# Side-chain changes in an antibody Fv against a PadR family regulator

A helical tyrosine, met by several residues of the antibody's CDR-H3 loop, marks the site on this target, a PadR family transcriptional regulator from Cyanophyceae. All complexes here are modelled, and the binding outcomes drawn from them are predictions rather than measurements.

Target: MALSHAILAAINDCPCSGYDLAKRFDGSVGFFWNATHQQIYRELTKLEEQSQLDARLVQQEHRPDKKIYTLTSKGEETLRSWIE

Starting Fv: VH: QVQLVQSGAEVKKPGASVKVSCKASGYTSDLADVHWVRQAPGQGLEWMGTISIYSGEANYAQKFQGRVSMTRDTSTSTVYMELSSLRYEDTAVYYCARMEVEEVVYSPPNNFILTVYWGQGTLVTVSS VL: QSVLTQPASVSGSPGQSITISCTGTSSDLGDDNGVSWYQQHPGKAPKLMIYEVSQRPSGVSSRFSGSKSGNTASLTISGLQAEDEADYYCFSELNTSNMVFGGGTKLTVL

Structure prediction before any mutation:
Amino acid sequence: MALSHAILAAINDCPCSGYDLAKRFDGSVGFFWNATHQQIYRELTKLEEQSQLDARLVQQEHRPDKKIYTLTSKGEETLRSWIE
Amino acid sequence: QVQLVQSGAEVKKPGASVKVSCKASGYTSDLADVHWVRQAPGQGLEWMGTISIYSGEANYAQKFQGRVSMTRDTSTSTVYMELSSLRYEDTAVYYCARMEVEEVVYSPPNNFILTVYWGQGTLVTVSS
Amino acid sequence: QSVLTQPASVSGSPGQSITISCTGTSSDLGDDNGVSWYQQHPGKAPKLMIYEVSQRPSGVSSRFSGSKSGNTASLTISGLQAEDEADYYCFSELNTSNMVFGGGTKLTVL
């Protein structure tokens, strides 16, 4: 499985920011998917450019706003075809 | 600002090992990977491997598999690179490079900012 | 075996534009790979000039720009100045175990 598959699966499980995703890769996901933080963010950029992810701003009290990634219909189809 | 201070120069005999330290001070990001890069006299840069600060997991260039070990000590904010079975061609300046990533929210198409901090370098000389 | 090929040297006059090339295979420099450029003055640690093909870090002059077409990445320096005289390295990463520097290019400002 490629890094893109791991990212799509992780975001499908729980939409999150790139920071949260990177921390998840440092934790339990990183056990199976070894990647640098730069590689994770590069892949997020690629998936967004390919319209497999959307991102939107979420305002936070007392913290900088954050960007939350979710799968698009295309991203869901891609993930489903790999799982099958 | 983050500063990286490396251990001092070393002279080693062939067959010995060397362990170089790289200590970070100042405000550091949670999202950091440390790379080790060496440069033989008059030569170019050579990537040796990377270690994740959080997980402590290291990955090595194939050339160094079996001879290199990278570790970190979170309590002292220090990473280490140990190179064993030294040869004359291992004579080089060894650099640590801390790569920190910061997520960008408001500046499409940019997704992140990369900042790279370098240690001052550690000369390791392998000589009889 | 990953190899990034750079010219050994490039020269230019003050005020000119010069381009340093970095050529590899599609596995080393394809669309999925990030490319960085590092400047190194004699006796100093390298400095990041460009990352992710074309992104400029804070504090780096807009005279430096990067691009990639096919399997060739390029660093362009416009308005060449004496302090630009240095060695320049491209760097590419495929995964956590396969990262590589180019051989380096010595830039001379005449």

Numbering is sequential along each chain, not by an antibody scheme. The tyrosine is target Y41, contacted by heavy-chain V101, E103, N111 and F112. CDR-H1 lies against target Y19 and H37, while acidic light-chain residues face target R42 and K46.

## Heavy-chain E103I and F112E

E103I replaces a glutamate that hydrogen-bonds to the target G18 backbone and rests on Y41. F112E replaces a ring lying against target Q38 and Y41. This variant is predicted to bind far less favorably than the starting design and is dropped. No reliable pose emerges, so the reason is uncertain: losing a backbone bond and putting a charge in a packed position could both be costly.

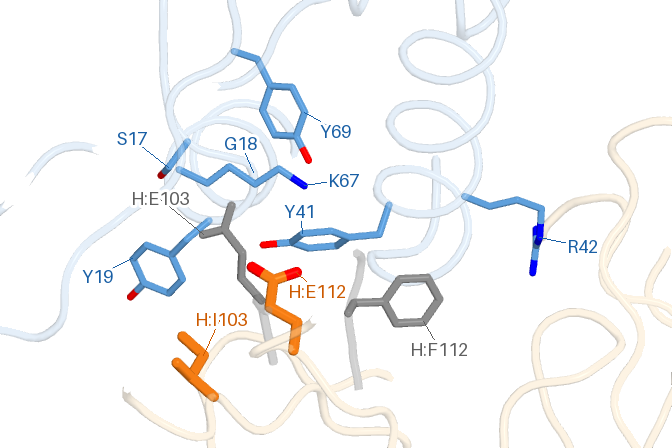
Heavy-chain E103I and F112E laid onto the earlier pose, with old side chains gray, new ones orange and target residues, including G18 and Y41, blue. Only one of the repeated predictions is pictured each time, with dashes for its possible hydrogen bonds; the text goes by what most predictions agree on, which may be fewer bonds.

## Heavy-chain E57G and Y106K

Heavy-chain E57 hydrogen-bonds to target N34, while Y106 lies against target L57 and bonds to D65. Changing them to glycine and lysine appears to have little effect on predicted binding, and the starting design stays. The glycine only grazes N34 and the lysine finds no lasting partner, suggesting that both original contacts are dispensable.

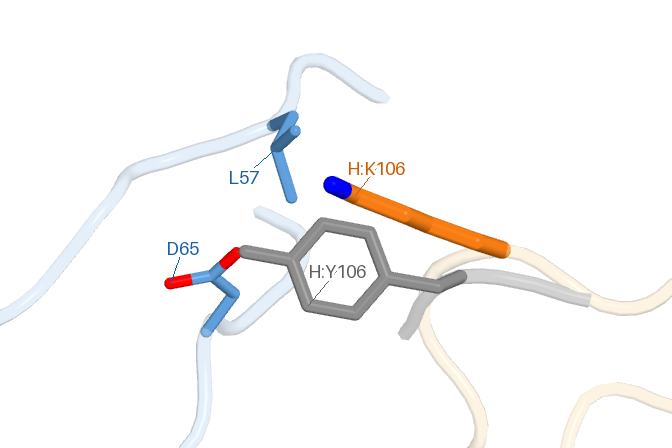
Heavy-chain Y106K with target L57 and D65.

## Heavy-chain S55F and E103N

S55F enlarges a serine that skims target D26, and E103N shortens and neutralizes the glutamate at target G18 and Y41. Computed binding comes out weaker than for the starting design. The phenylalanine meets target K23, D26 and G27. The asparagine keeps Y41 but bonds to target Y69 in place of the G18 backbone. That exchange may be responsible, along with lost CDR-H1 bonds to target Y19 and the H37 backbone.

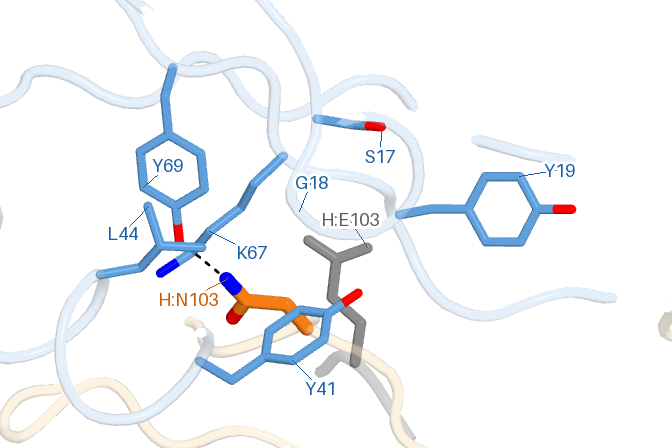
Heavy-chain E103N with target G18, Y41 and Y69.

## Heavy-chain L31A and Y106T

L31A trims a leucine touching target Y19, A22, K23 and H37, and Y106T removes the ring at target L57 and D65. The changes leave predicted affinity about level and are not kept. The alanine still reaches Y19 and K23 and bonds to H37 through its backbone, while the threonine makes no stable contact. Neither large side chain seems essential.

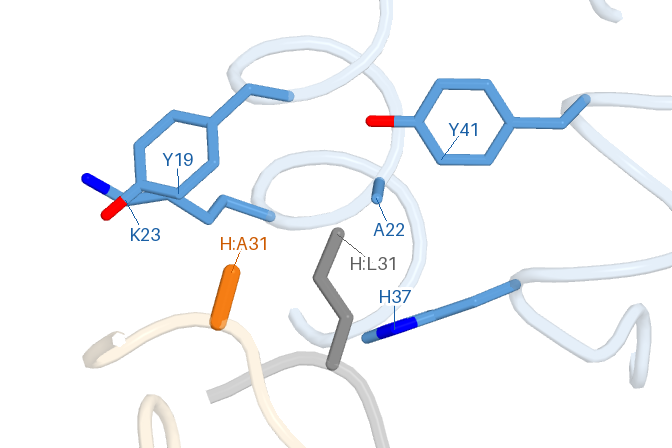
Heavy-chain L31A with target Y19, A22, K23 and H37.

## Heavy-chain V104L and light-chain T96V

Heavy-chain V104 only brushes target K67, and light-chain T96 sits against target N34 and A35. With leucine and valine in their places, the variant is predicted to bind more favorably and becomes the best design so far. Both new residues keep the old contacts, and hydrogen bonds to target N34 and Q39 disappear elsewhere, so the contacts do not explain the gain.

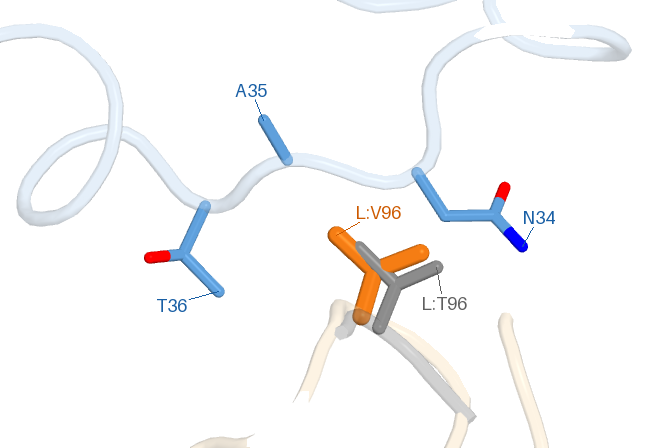
Light-chain T96V with target N34, A35 and T36, the old binder laid onto the new pose.

## Heavy-chain E103R and V105I

E103R reverses the charge of a residue now bonded to the backbone of target G18 and Y19. V105I enlarges a valine touching target L57, K66 and K67. The pair appears to impair predicted binding severely. The variant cannot be placed with confidence, but the arginine is the likelier cause, since it is longer than glutamate and cannot accept hydrogen bonds from backbone amides.

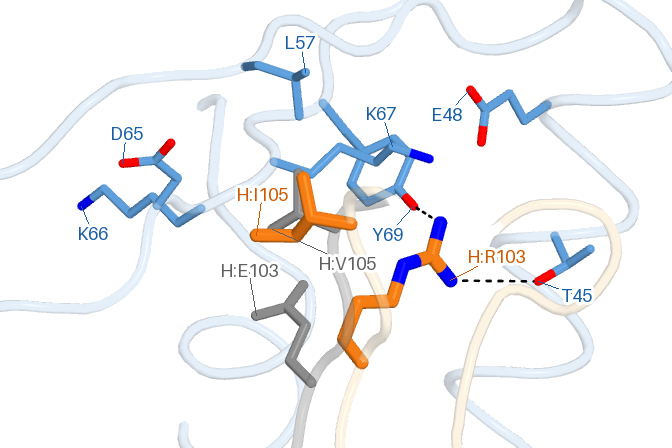
Heavy-chain E103R and V105I with target T45, L57, K66, K67 and Y69.

## Heavy-chain D33W and light-chain V96G

D33W replaces a heavy-chain aspartate that at this stage only grazes target H37, and V96G strips away the light-chain valine at target N34 and A35. Modelled binding comes out weaker than for the best design so far. The tryptophan covers target T36, H37 and Q38, but the glycine holds no contact and heavy-chain E103 loses its bond to target G18. Either the added bulk or the lost packing could be responsible.

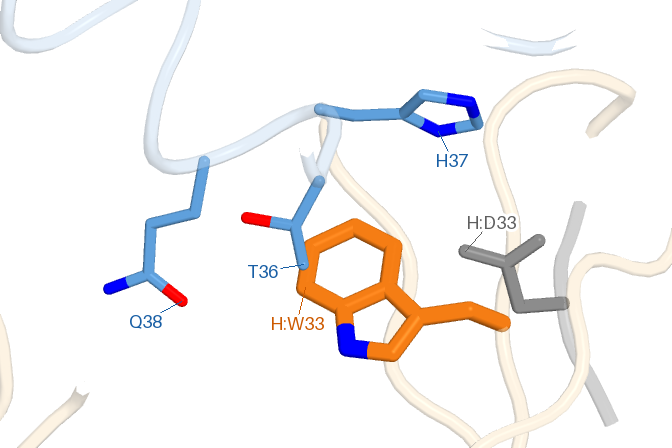
Heavy-chain D33W with target T36, H37 and Q38.

## Heavy-chain Y54R and light-chain N95H

Heavy-chain Y54 rests on target K23 and D26, and light-chain N95 skims target N34 and Q39. Changing them to arginine and histidine leaves expected affinity much the same, and neither is kept. The arginine forms a salt bridge with D26 but sits near the positive K23, effects that may cancel. The histidine stays marginal.

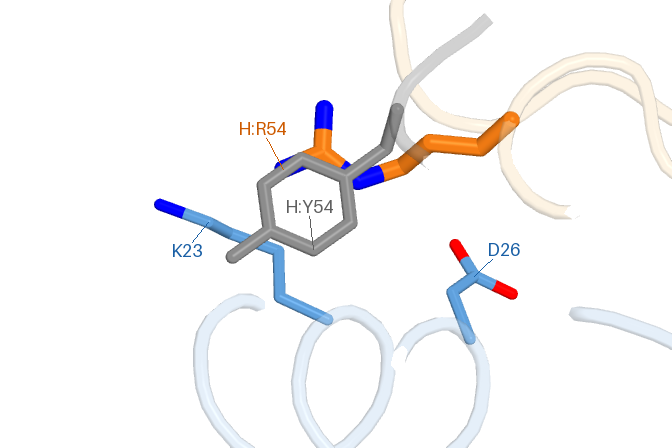
Heavy-chain Y54R with target K23 and D26.

## Heavy-chain E57T and light-chain D32N

Both changes remove a negative charge: heavy-chain E57 now has no stable partner, whereas light-chain D32 forms a salt bridge with target K46. The variant is computed to bind more favorably than the best design so far, and both changes are carried forward. The threonine just reaches target N34, and the asparagine target R42. The gain may be indirect, as heavy-chain D30 and L31 add packing against target Y19 and Y41, respectively.

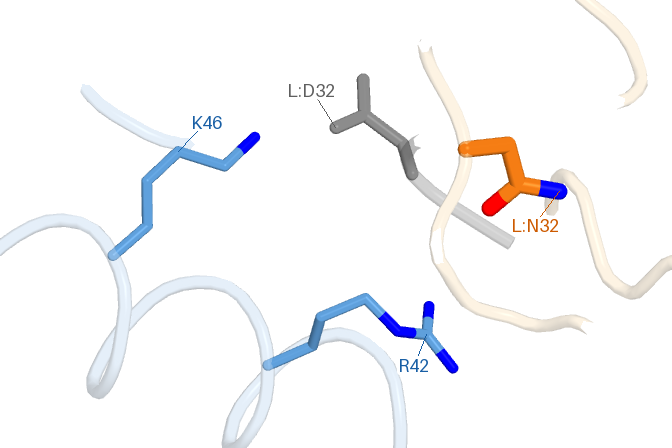
Light-chain D32N with target R42 and K46.

## Heavy-chain D30F and V101H

D30F replaces an aspartate hydrogen-bonded to target Y19, and V101H a valine nestled against target H37, Q38 and Y41. Together they appear to impair binding in the model. The phenylalanine touches Y19 without the bond, the histidine loses H37, and heavy-chain E103 no longer bonds to Y41. A larger, polar ring may fit poorly in the valine's place, though its effect is not isolated.

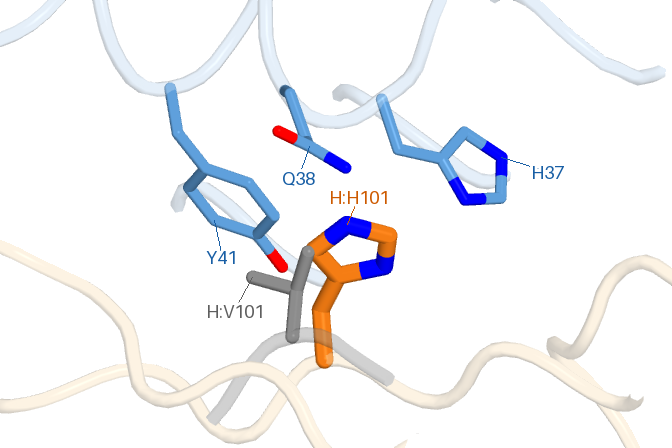
Heavy-chain V101H with target H37, Q38 and Y41.

## Heavy-chain S52A and light-chain E93F

Heavy-chain S52 lightly touches target D26. Light-chain E93 bonds to target T36, lies against Q39 and forms a salt bridge with R42. With S52A and E93F, predicted binding comes out weaker than for the best design so far. The alanine has no lasting contact, and the phenylalanine settles against target Q38 and Q39. That packing probably fails to repay the lost charge pair.

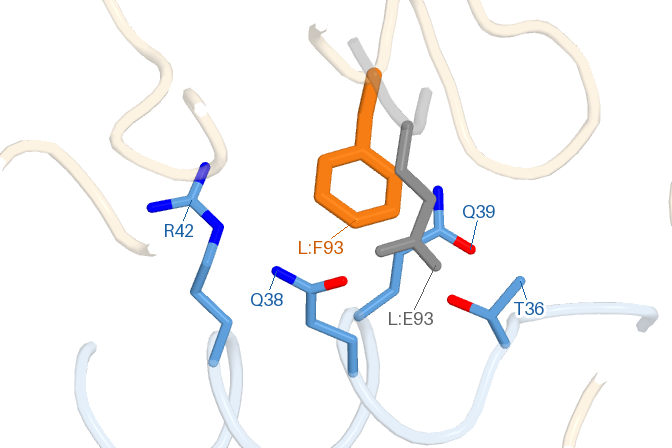
Light-chain E93F with target T36, Q38, Q39 and R42.

## Heavy-chain T57N and light-chain E93D

T57N replaces the heavy-chain threonine grazing target N34, and E93D shortens the light-chain acid at target T36, Q39 and R42. The changes boost predicted affinity, and both are carried forward. The asparagine lies against N34 and hydrogen-bonds to it and to the target G30 backbone. The aspartate keeps the R42 salt bridge and adds a bond to R42 from its own backbone. A better polar fit at either position could explain the gain.

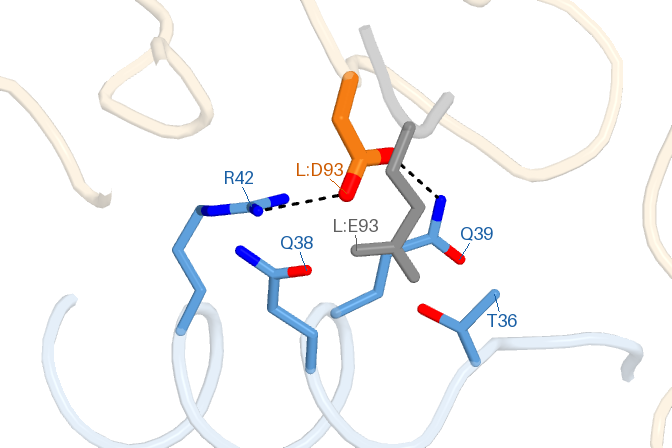
Light-chain E93D with target T36, Q38, Q39 and R42.

## Heavy-chain D33L and E103K

Heavy-chain D33 now touches target T36 and hydrogen-bonds to H37, while E103 bonds to target Y41 and the G18 and Y19 backbone. The D33L and E103K variant is predicted to bind far less favorably than the best design so far. The leucine keeps only the packing, and the lysine stays on Y41 but bonds to target T45. The loss of both carboxylates' hydrogen bonds is the likely cost.

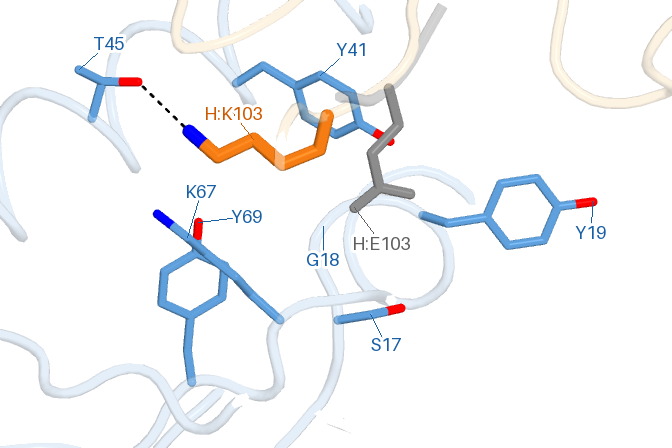
Heavy-chain E103K with target G18, Y19, Y41 and T45.

## Heavy-chain D30L and E103I

D30L removes an aspartate bonded to target Y19, and E103I the glutamate bonded to target G18, Y19 and Y41. The pair appears to weaken computed binding greatly. The leucine loses steady contact, the isoleucine merely rests on Y41, and heavy-chain L31 and N111 let go of that tyrosine. Hydrophobic contact seems a poor substitute for the glutamate's bonds.

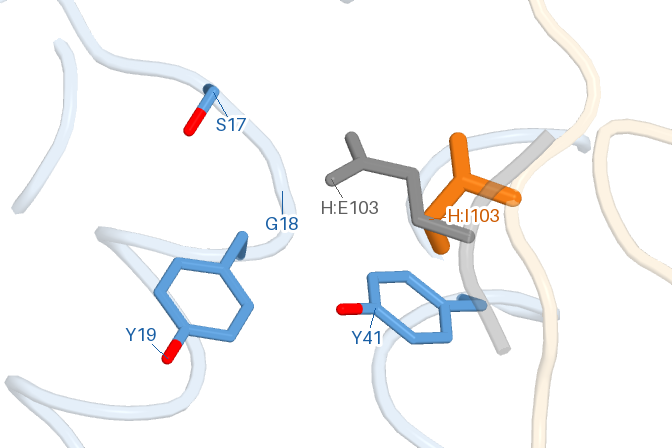
Heavy-chain E103I with target S17, G18, Y19 and Y41.

## Heavy-chain L31Y and D33K

L31Y enlarges the leucine against target Y19, H37 and Y41, and D33K reverses the charge at target T36 and H37. Modelled binding comes out much weaker than for the best design so far. The tyrosine gains target K23 and D26 but loses Y41, and the lysine leaves H37 for the backbone of target W33 and A35. These larger residues may unseat CDR-H1.

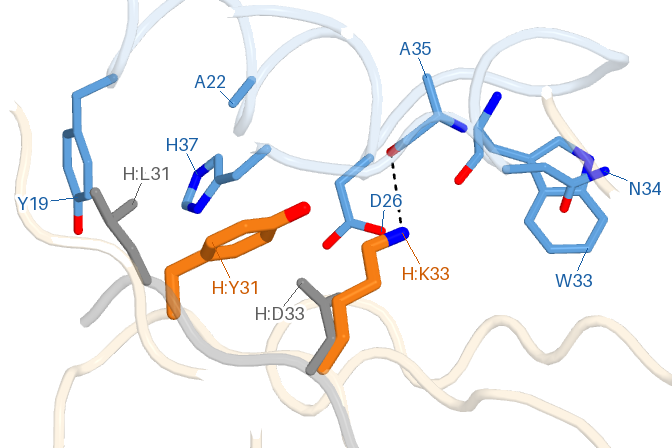
Heavy-chain L31Y and D33K with target Y19, D26, W33, A35 and H37, the old binder laid onto the new pose.

## Heavy-chain D30Y and S52Y

Heavy-chain D30 bonds to target Y19 and, through its backbone, K23, while S52 skims target D26 and H37. Changing both to tyrosine leaves predicted affinity about equal, and the variant is not kept. Heavy-chain Y30 rests on target Y19, and Y52 on target N34, A35 and T36. The new packing may offset the lost bonds, or those bonds may matter little.

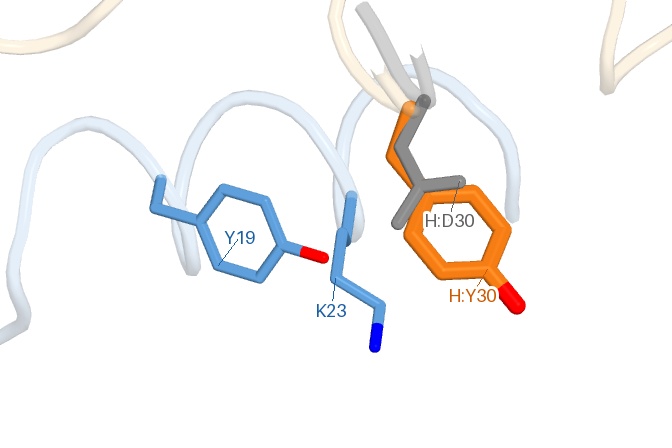
Heavy-chain D30Y with target Y19 and K23.

## Heavy-chain E103L and light-chain D93Q

E103L removes the heavy-chain acid at target G18, Y19 and Y41, and D93Q the light-chain acid paired with target R42. The variant is expected to bind less favorably than the best design so far. The leucine lies against target Y41 and Y69, and the glutamine bonds to target T36 and Q38. These contacts apparently cannot replace the backbone bonds and salt bridge.

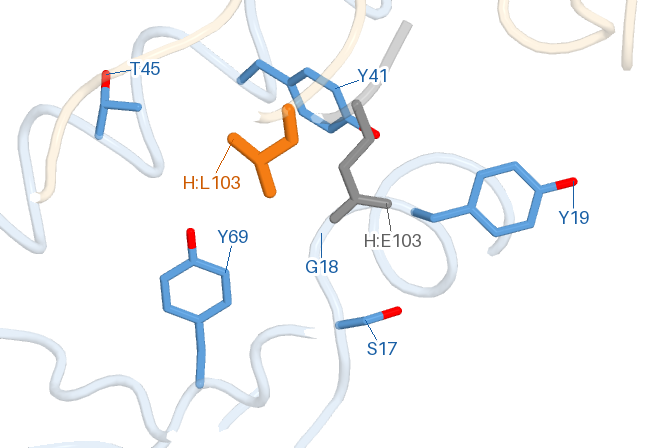
Heavy-chain E103L with target G18, Y19, Y41 and Y69.

## Heavy-chain V105P and L114M

V105P replaces a valine touching target K66, and L114M a leucine against target Q38. The changes appear to impair predicted binding. The methionine keeps Q38, but the proline shifts to target L57, and heavy-chain Y106 loses its packing there and its bond to target D65. Because Y106 seems dispensable in earlier variants, proline's constraint on the loop is a more plausible cause, although the methionine may contribute.

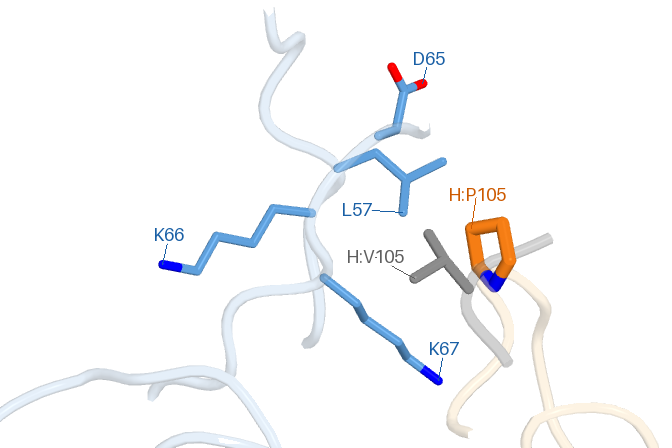
Heavy-chain V105P with target L57, D65, K66 and K67.

## The resulting design and what the predictions favor

The best design overall combines heavy-chain E57N (by way of threonine) and V104L with light-chain D32N, E93D and T96V. It is predicted to bind far better than the starting Fv, with moderate confidence in the modelled interface.

Final Fv: VH: QVQLVQSGAEVKKPGASVKVSCKASGYTSDLADVHWVRQAPGQGLEWMGTISIYSGNANYAQKFQGRVSMTRDTSTSTVYMELSSLRYEDTAVYYCARMEVEELVYSPPNNFILTVYWGQGTLVTVSS VL: QSVLTQPASVSGSPGQSITISCTGTSSDLGDNNGVSWYQQHPGKAPKLMIYEVSQRPSGVSSRFSGSKSGNTASLTISGLQAEDEADYYCFSDLNVSNMVFGGGTKLTVL

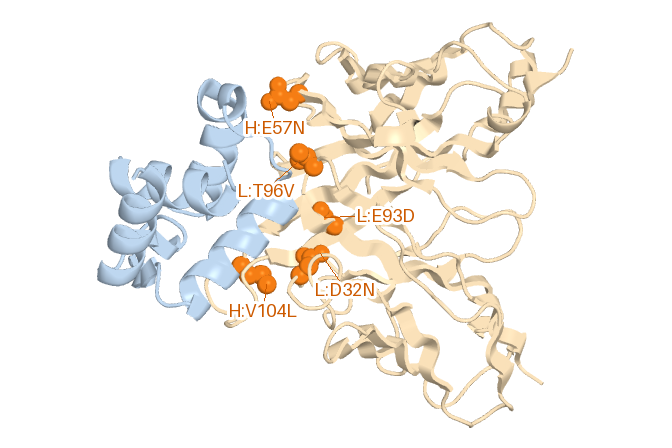
The whole final complex, with the target pale blue, the binder pale orange and side chains that differ from the start as orange spheres.

Every variant carries paired changes, so preferences at single positions are inferences. The predictions most consistently favor glutamate at heavy-chain 103, with the reach and chemistry to bond to the target G18 and Y19 backbone while lying on Y41. Every variant with a hydrophobic, basic or shorter neutral residue there fares worse. Nearby, heavy-chain V101, F112 and L114 supply nonpolar packing across target H37, Q38 and Y41, and heavy-chain N111 bonds to target Y41 and T45.

The models also favor an acid at light-chain 93 facing target R42, which light-chain E52 pairs with too, and a small aspartate at heavy-chain 33 beside target H37. Around target N34, the best design uses a hydrogen-bonding asparagine at heavy-chain 57 and a compact valine at light-chain 96. Heavy-chain 54 and 106 appear tolerant, and the salt bridge to target K46 seems unnecessary. The predictions argue against removing the acids at heavy-chain 103 and light-chain 93, enlarging heavy-chain 33, and placing histidine at heavy-chain 101 or proline at heavy-chain 105.